Shaping a minibinder against phosphatidylserine decarboxylase

The starting design is a 63-residue minibinder whose three helices all rest against its target, phosphatidylserine decarboxylase (the sequence here may be just one domain). Every structure and binding effect described comes from computation rather than measurement.

Target: MTSDLDLAFKEAFSSISELNEAVAPDIMLKFYAYYKQATFGSTFPFDVKLDVRNAFKINAWMQLKNMSAKQAKKEYIKLAMIVLKAKIK

Starting design: SSEAAAILRSAEILVVIARQFIDNLRKSKKDPKAIKEVIKKIESLLDKGKIVLYNYFYKILNN

Here is the predicted structure of the unmutated complex.
Amino acid sequence: MTSDLDLAFKEAFSSISELNEAVAPDIMLKFYAYYKQATFGSTFPFDVKLDVRNAFKINAWMQLKNMSAKQAKKEYIKLAMIVLKAKIK
Amino acid sequence: SSEAAAILRSAEILVVIARQFIDNLRKSKKDPKAIKEVIKKIESLLDKGKIVLYNYFYKILNN
């Protein structure tokens, strides 16, 4: 059963993915982490090439290890609304 | 300017994240060669300053 939360999360993800403008790096890490936690939970990869980019992304995700998928979706949507509102002229 | 302030705020956050991350990597028992190389790169960026760190992450995370 598709929830209102799941629909709002999908819409937020699509809107952020369609942005043409770069987002501040600390905000990008948050979007990555919330998305991964919402979608995959705490299934942190052990077999990923470890470079600075991947290490930072995984570290941001690991900071959310105790966050539920439901809460991660809510946090993603909240951040997306702040970012998208800031882009409206 | 609000743009300059936002960049500085982001850079300060990234410094904190980077330092905490180095501490976490040093505690890790996995793949010590790859971890050493990542720490070395992050330390180099931190030594160059928070704006250099910001520009590096801006490039690799947004492109």

The binder's first helix runs from the target's Asp26, which accepts a hydrogen bond from binder Ser10, past target Phe56 to Asn59. The second helix covers target Leu50 through Val52 and also reaches Phe56. The third lays a row of mostly aromatic and aliphatic side chains across target Pro25, Val52 and their surroundings. Each mutant is made from the best design so far, the incumbent, and compared with it.

1. Do Y54T and L61N weaken binding? Yes, severely, by prediction. In the incumbent, binder Tyr54 and Leu61 both lean on target Pro25, and Leu61 also meets target Leu29 and Lys57. The mutant cannot be placed reliably. Small polar side chains probably cover this nonpolar patch poorly, though neither change can be blamed alone.

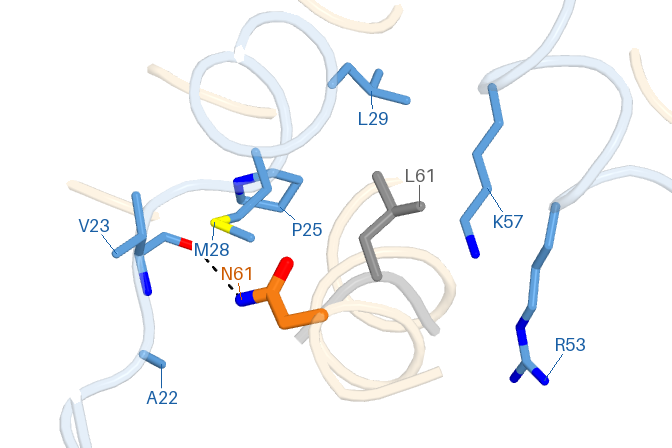
L61N near target Pro25, Leu29 and Lys57, with the old side chain gray, the new one orange and target residues blue. Throughout, dashed lines are the polar contacts of just the one model drawn; some don't hold up in repeat predictions, and the text doesn't count them.

2. What do Y54Q and N62S do to target engagement? They are expected to make it much weaker. The binder gives up its Tyr54 ring on target Pro25, along with Asn62, which touches target Ala22 and hydrogen-bonds to the Val23 backbone. No dependable pose emerges to show which loss matters more.

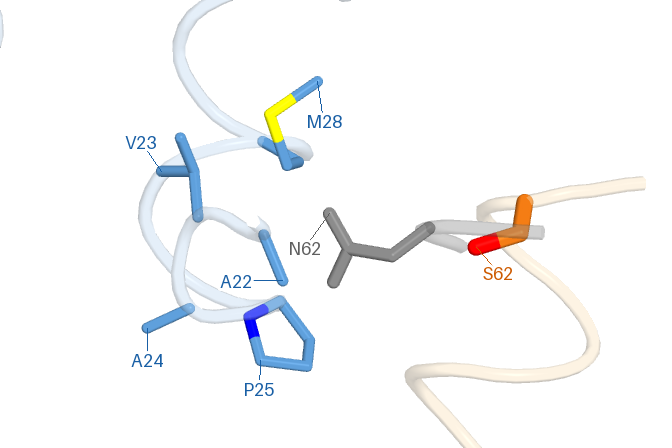
N62S beside target Ala22, Val23 and Met28.

3. Is the mutant with A34V and F57L a gain, a loss or neutral? A large predicted loss. Binder Ala34 sits against target Leu50, while binder Phe57 spans target Pro25, Val52 and Phe56. Valine might crowd the first site or leucine fit the second badly, but the mutant's placement is too uncertain to tell.

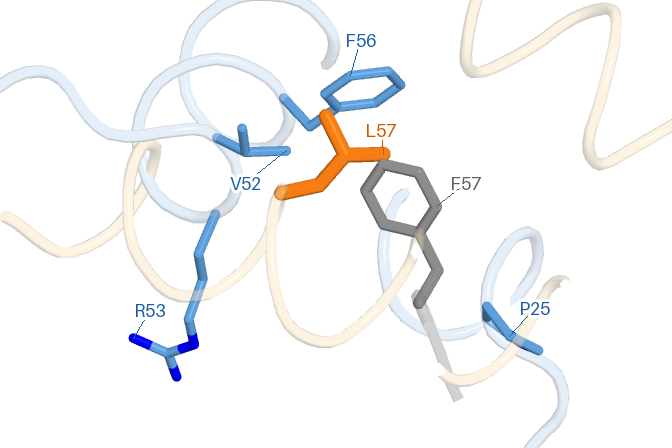
F57L, laid onto the incumbent's pose, among target Pro25, Val52 and Phe56.

4. Does pairing Y54R with N62F weaken binding? Yes, predicted binding falls sharply, and the model settles on no clear pose. A charged side chain replaces the binder's ring on target Pro25, and phenylalanine cannot reproduce asparagine's hydrogen bond to target Val23. Either could contribute.

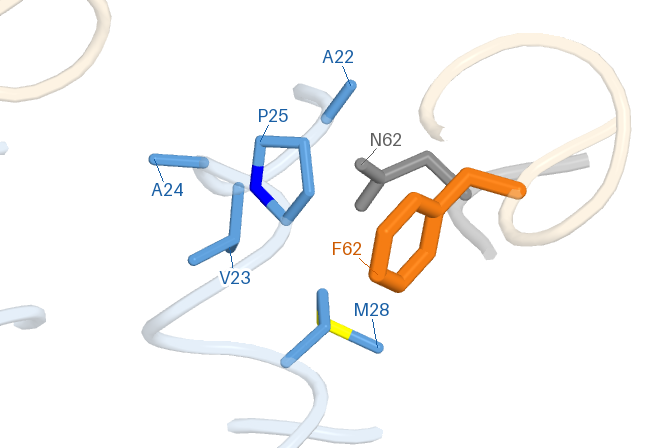
N62F, superimposed on the incumbent's pose, near target Ala22, Val23 and Pro25.

5. What follows for engagement from N62L alone? Essentially no change is predicted. Binder Leu62 only grazes target Met28, abandoning the contact with target Ala22 and the bond to Val23. Elsewhere, binder Tyr58 picks up target Met28, and binder Ala18 leaves target Phe56. The hydrogen bond thus looks dispensable, which casts suspicion on the Tyr54 changes in mutants 2 and 4. The starting design remains the incumbent.

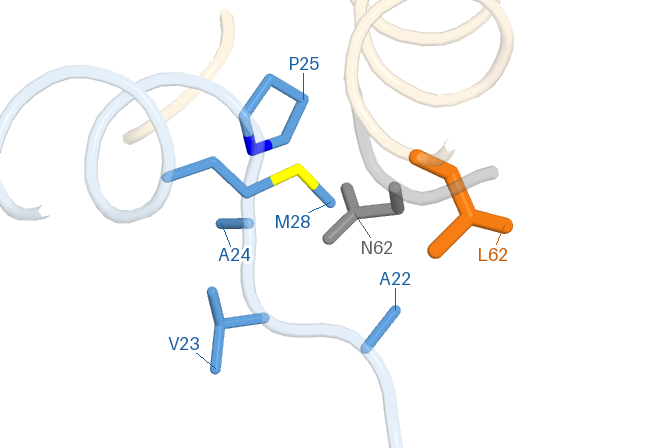
N62L with target Ala22, Val23 and Met28.

6. Does L61Y count as gain, loss or neutral? A predicted loss. The tyrosine keeps leucine's contacts with target Pro25, Leu29 and Lys57 and adds Met28. However, binder Ile60 loses its backbone hydrogen bond to target Arg53, binder Phe57 parts from target Val52, and binder Ala34 from target Leu50. The larger ring seems to buy a local contact by unseating other parts of the interface.

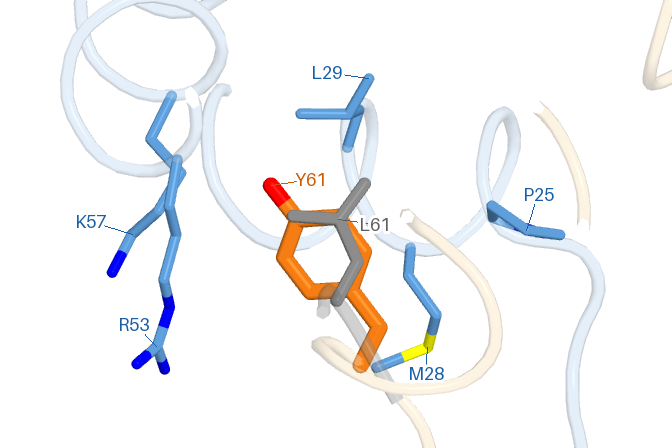
L61Y among target Pro25, Met28, Leu29 and Lys57.

7. Does S10Y weaken binding? Yes, the computed drop is steep. Binder Ser10 hydrogen-bonds to target Asp26, whereas the tyrosine mutant has no trustworthy pose. Both side chains carry a hydroxyl, but tyrosine holds it much farther from the helix, on a ring that may not fit here.

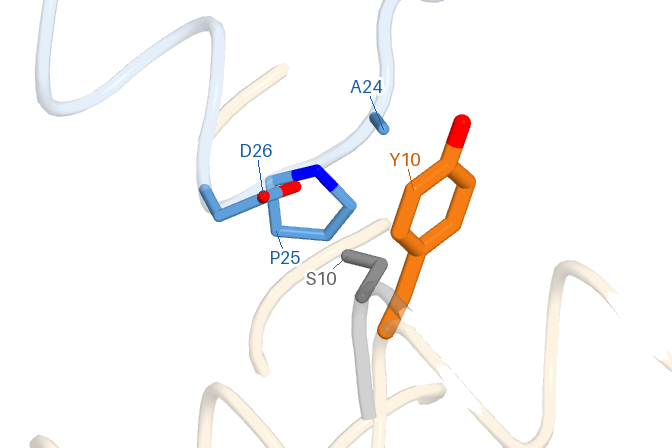
S10Y next to target Ala24, Pro25 and Asp26.

8. How does engagement respond to K30F and Y54L? It is predicted to stay about level, so neither change is kept. In a binder loop, Lys30 just brushes target Phe46, while Phe30 settles against target Phe46, Leu50 and Ile58. Binder Lys29 also gains target Phe46, and binder Tyr58 gains target Ala24, all without net benefit. Binder Leu54 still covers target Pro25, suggesting that this position needs nonpolar surface more than a ring.

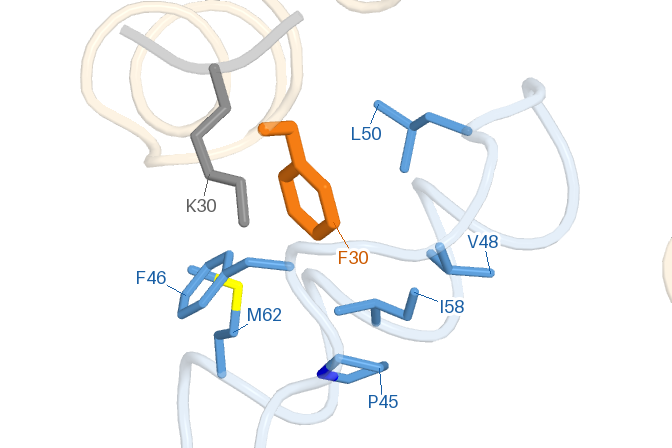
K30F near target Phe46, Leu50 and Ile58.

9. Are Y54Q and F57A together a gain, a loss or neutral? A loss, the model predicts. Both original binder rings touch target Pro25, and Phe57 also reaches target Val52 and Phe56. Glutamine and alanine offer less nonpolar surface, a plausible cause, although there is no reliable mutant pose to confirm it.

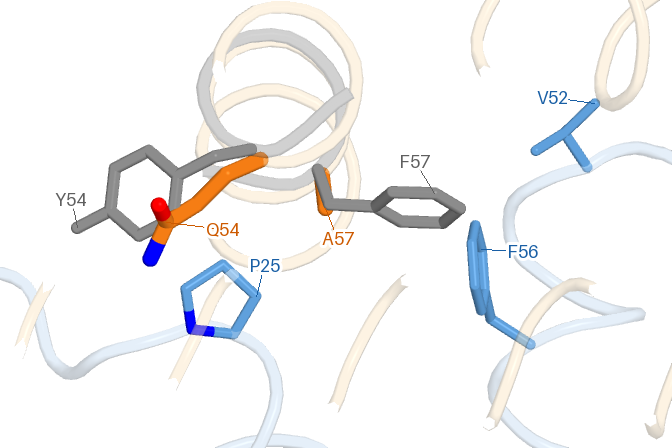
F57A and Y54Q with target Pro25, Val52 and Phe56.

10. Do S10N and K41A weaken binding? Yes, by a wide predicted margin, and the binder's position becomes uncertain. Asparagine may not match serine's hydrogen-bonding geometry at target Asp26, and alanine lacks the long carbon chain that binder Lys41 lays on target Val52. The two effects cannot be separated.

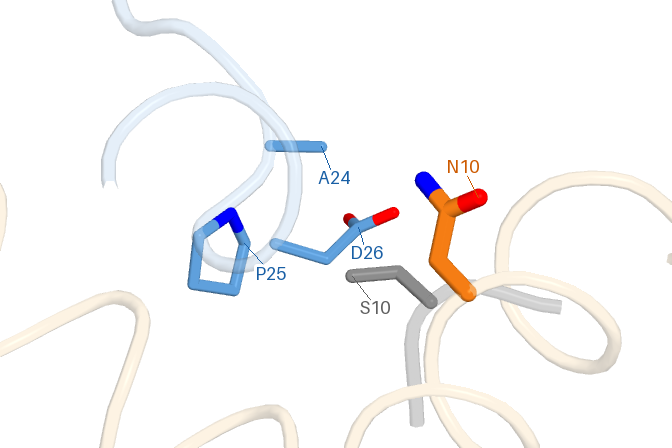
S10N beside target Ala24, Pro25 and Asp26.

11. What do I35A and F57V do to engagement? They are predicted to make it much stronger, and this mutant becomes the incumbent. Binder Val57 keeps only target Phe56, giving up Pro25 and Val52, while binder position 35 skims target Leu50 before and after. New contacts join binder Leu25 to target Leu50 and binder Ile60 to target Val52. Less bulk may let the helices seat better, but neither change is tested alone, and smaller residues at 57 also appear in the losing mutants 3 and 9.

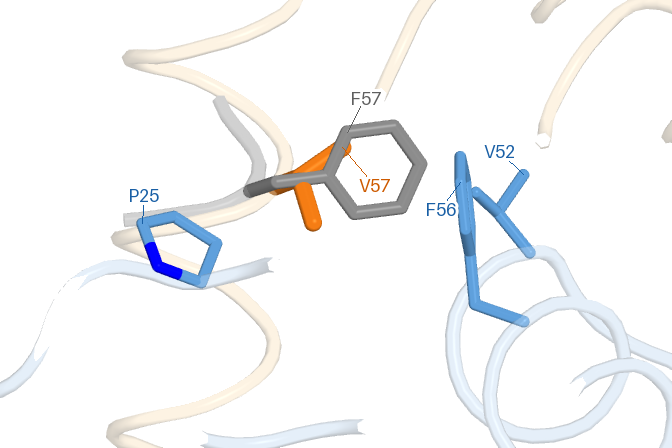
F57V with target Pro25, Val52 and Phe56.

12. Is Y56V with Y58I a gain, a loss or neutral? A heavy predicted loss. Binder Tyr56 rests on target Val52, but valine there makes no lasting contact. Binder Ile58 holds target Pro25 and drops Ala22. Although binder Leu53 gains target Phe56, binder Phe21 loses it, and binder Val38 and Ile42 both leave target Val52. One or both tyrosines apparently help position the other helices.

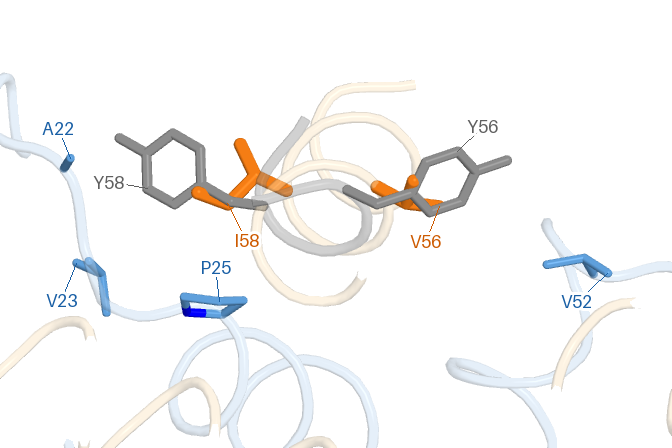
Y58I and Y56V near target Ala22, Pro25 and Val52.

13. Do A35L and Y58F weaken binding? Yes, greatly, according to the model, which finds no convincing pose. Binder Ala35 hardly reaches target Leu50, and binder Tyr58 lies on target Ala22 and Pro25. Since phenylalanine retains the ring, these contacts do not explain the result. Added bulk at 35 and the missing hydroxyl at 58 are both candidates.

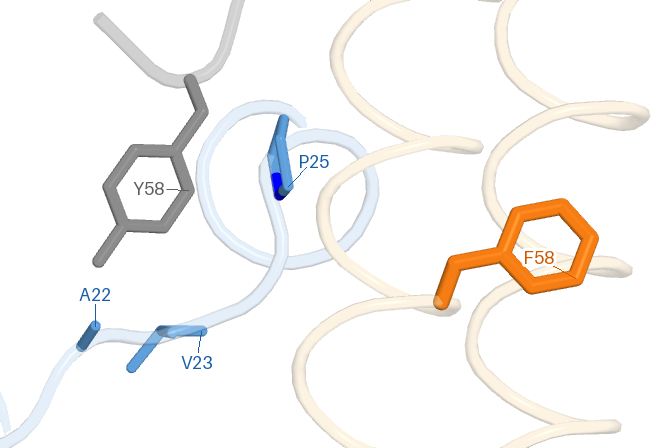
Y58F, overlaid on the incumbent's pose, beside target Ala22, Val23 and Pro25.

14. What does F21V mean for engagement? Much stronger engagement is predicted, and the change is carried forward. Binder Val21 touches the same target residues as phenylalanine, namely Ala55, Phe56 and Asn59, while binder Ile17 now also reaches target Leu29. The credit belongs to this single change. A compact side chain probably covers the patch while letting the first helix lie more snugly.

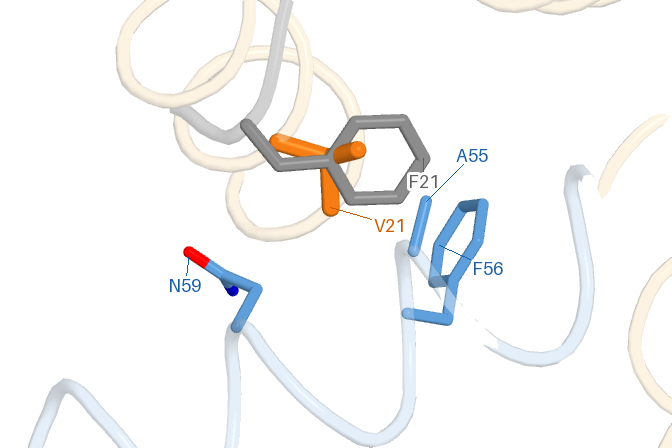
F21V against target Ala55, Phe56 and Asn59.

15. Do S10V and Q20T amount to gain, loss or neutral? Neutral, by prediction, so the incumbent stands. Binder Val10 trades serine's hydrogen bond for packing against target Ala24 and Asp26, and binder Leu14 slips off Asp26. Binder Gln20 hydrogen-bonds to target Asn59 in the incumbent, whereas threonine only brushes target Asn59 and Gln63. Neither bond looks essential, though the new packing may offset their loss.

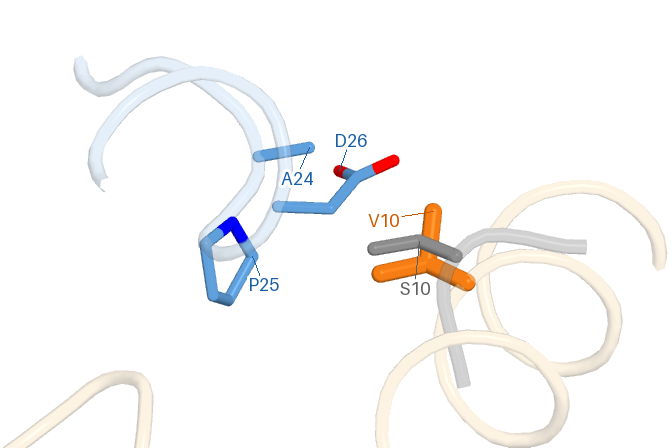
S10V near target Ala24, Pro25 and Asp26.

16. Do V16K and I17N weaken binding? No, predicted binding looks about the same, and the incumbent is retained. Binder position 16 has no persistent target contact in either form. Binder Asn17 stays on target Phe56 but loses Leu29, and binder Ile60 loses its backbone bond to target Arg53. New packing between binder Gln20 and target Gln63 may partly compensate.

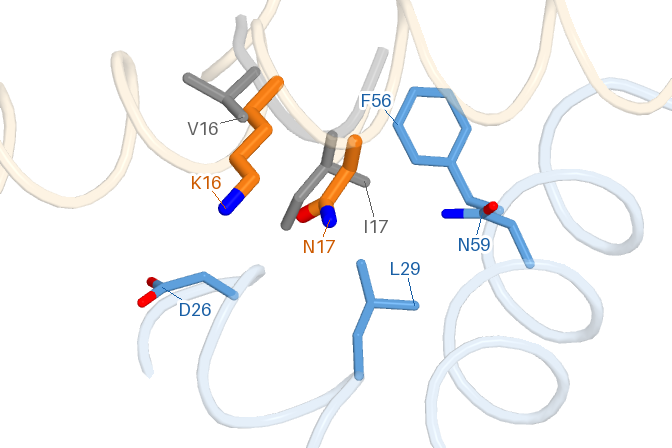
I17N and V16K with target Asp26, Leu29, Phe56 and Asn59.

The best design overall is mutant 14, which carries F21V, I35A and F57V. It ranks far above the start in predicted binding, and its interface is modelled with confidence.

Final design: SSEAAAILRSAEILVVIARQVIDNLRKSKKDPKAAKEVIKKIESLLDKGKIVLYNYVYKILNN

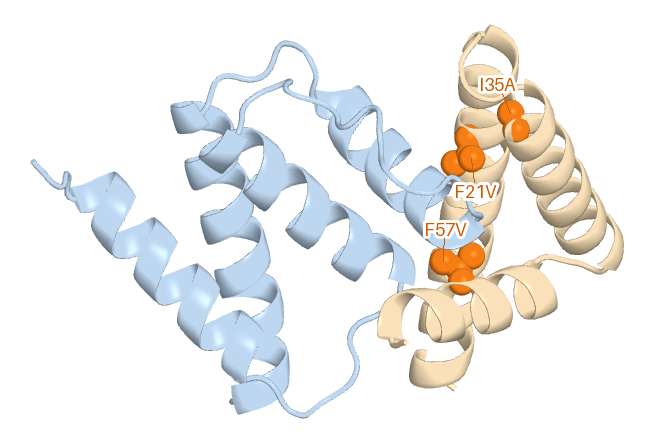
The whole final complex, with the target pale blue, the binder pale orange and the F21V, I35A and F57V side chains as orange spheres.

The predictions favor a binder that fits closely over two largely nonpolar target patches, one around Pro25 and Leu29, the other around Leu50, Val52 and Phe56. Facing target Phe56, they prefer compact side chains: valine at binder position 21, and valine at 57 when accompanied by alanine at 35. In the best design, binder Val38, Ile42, Tyr56 and Ile60 surround target Val52. Over target Pro25, the favored binder residues are tyrosine or possibly leucine at 54, tyrosine at 58 and leucine at 61. Beside target Asp26, binder position 10 suits serine and appears to tolerate valine.

The predictions argue against tyrosine at binder positions 10 and 61 and phenylalanine at 21. Less firmly, because the evidence comes from paired changes, they also discourage strongly polar residues at 54 and replacing the tyrosines at 56 and 58. Binder positions 16, 17, 20, 30 and 62 look more forgiving. On this target, an added contact appears to matter less than how well all three helices sit together.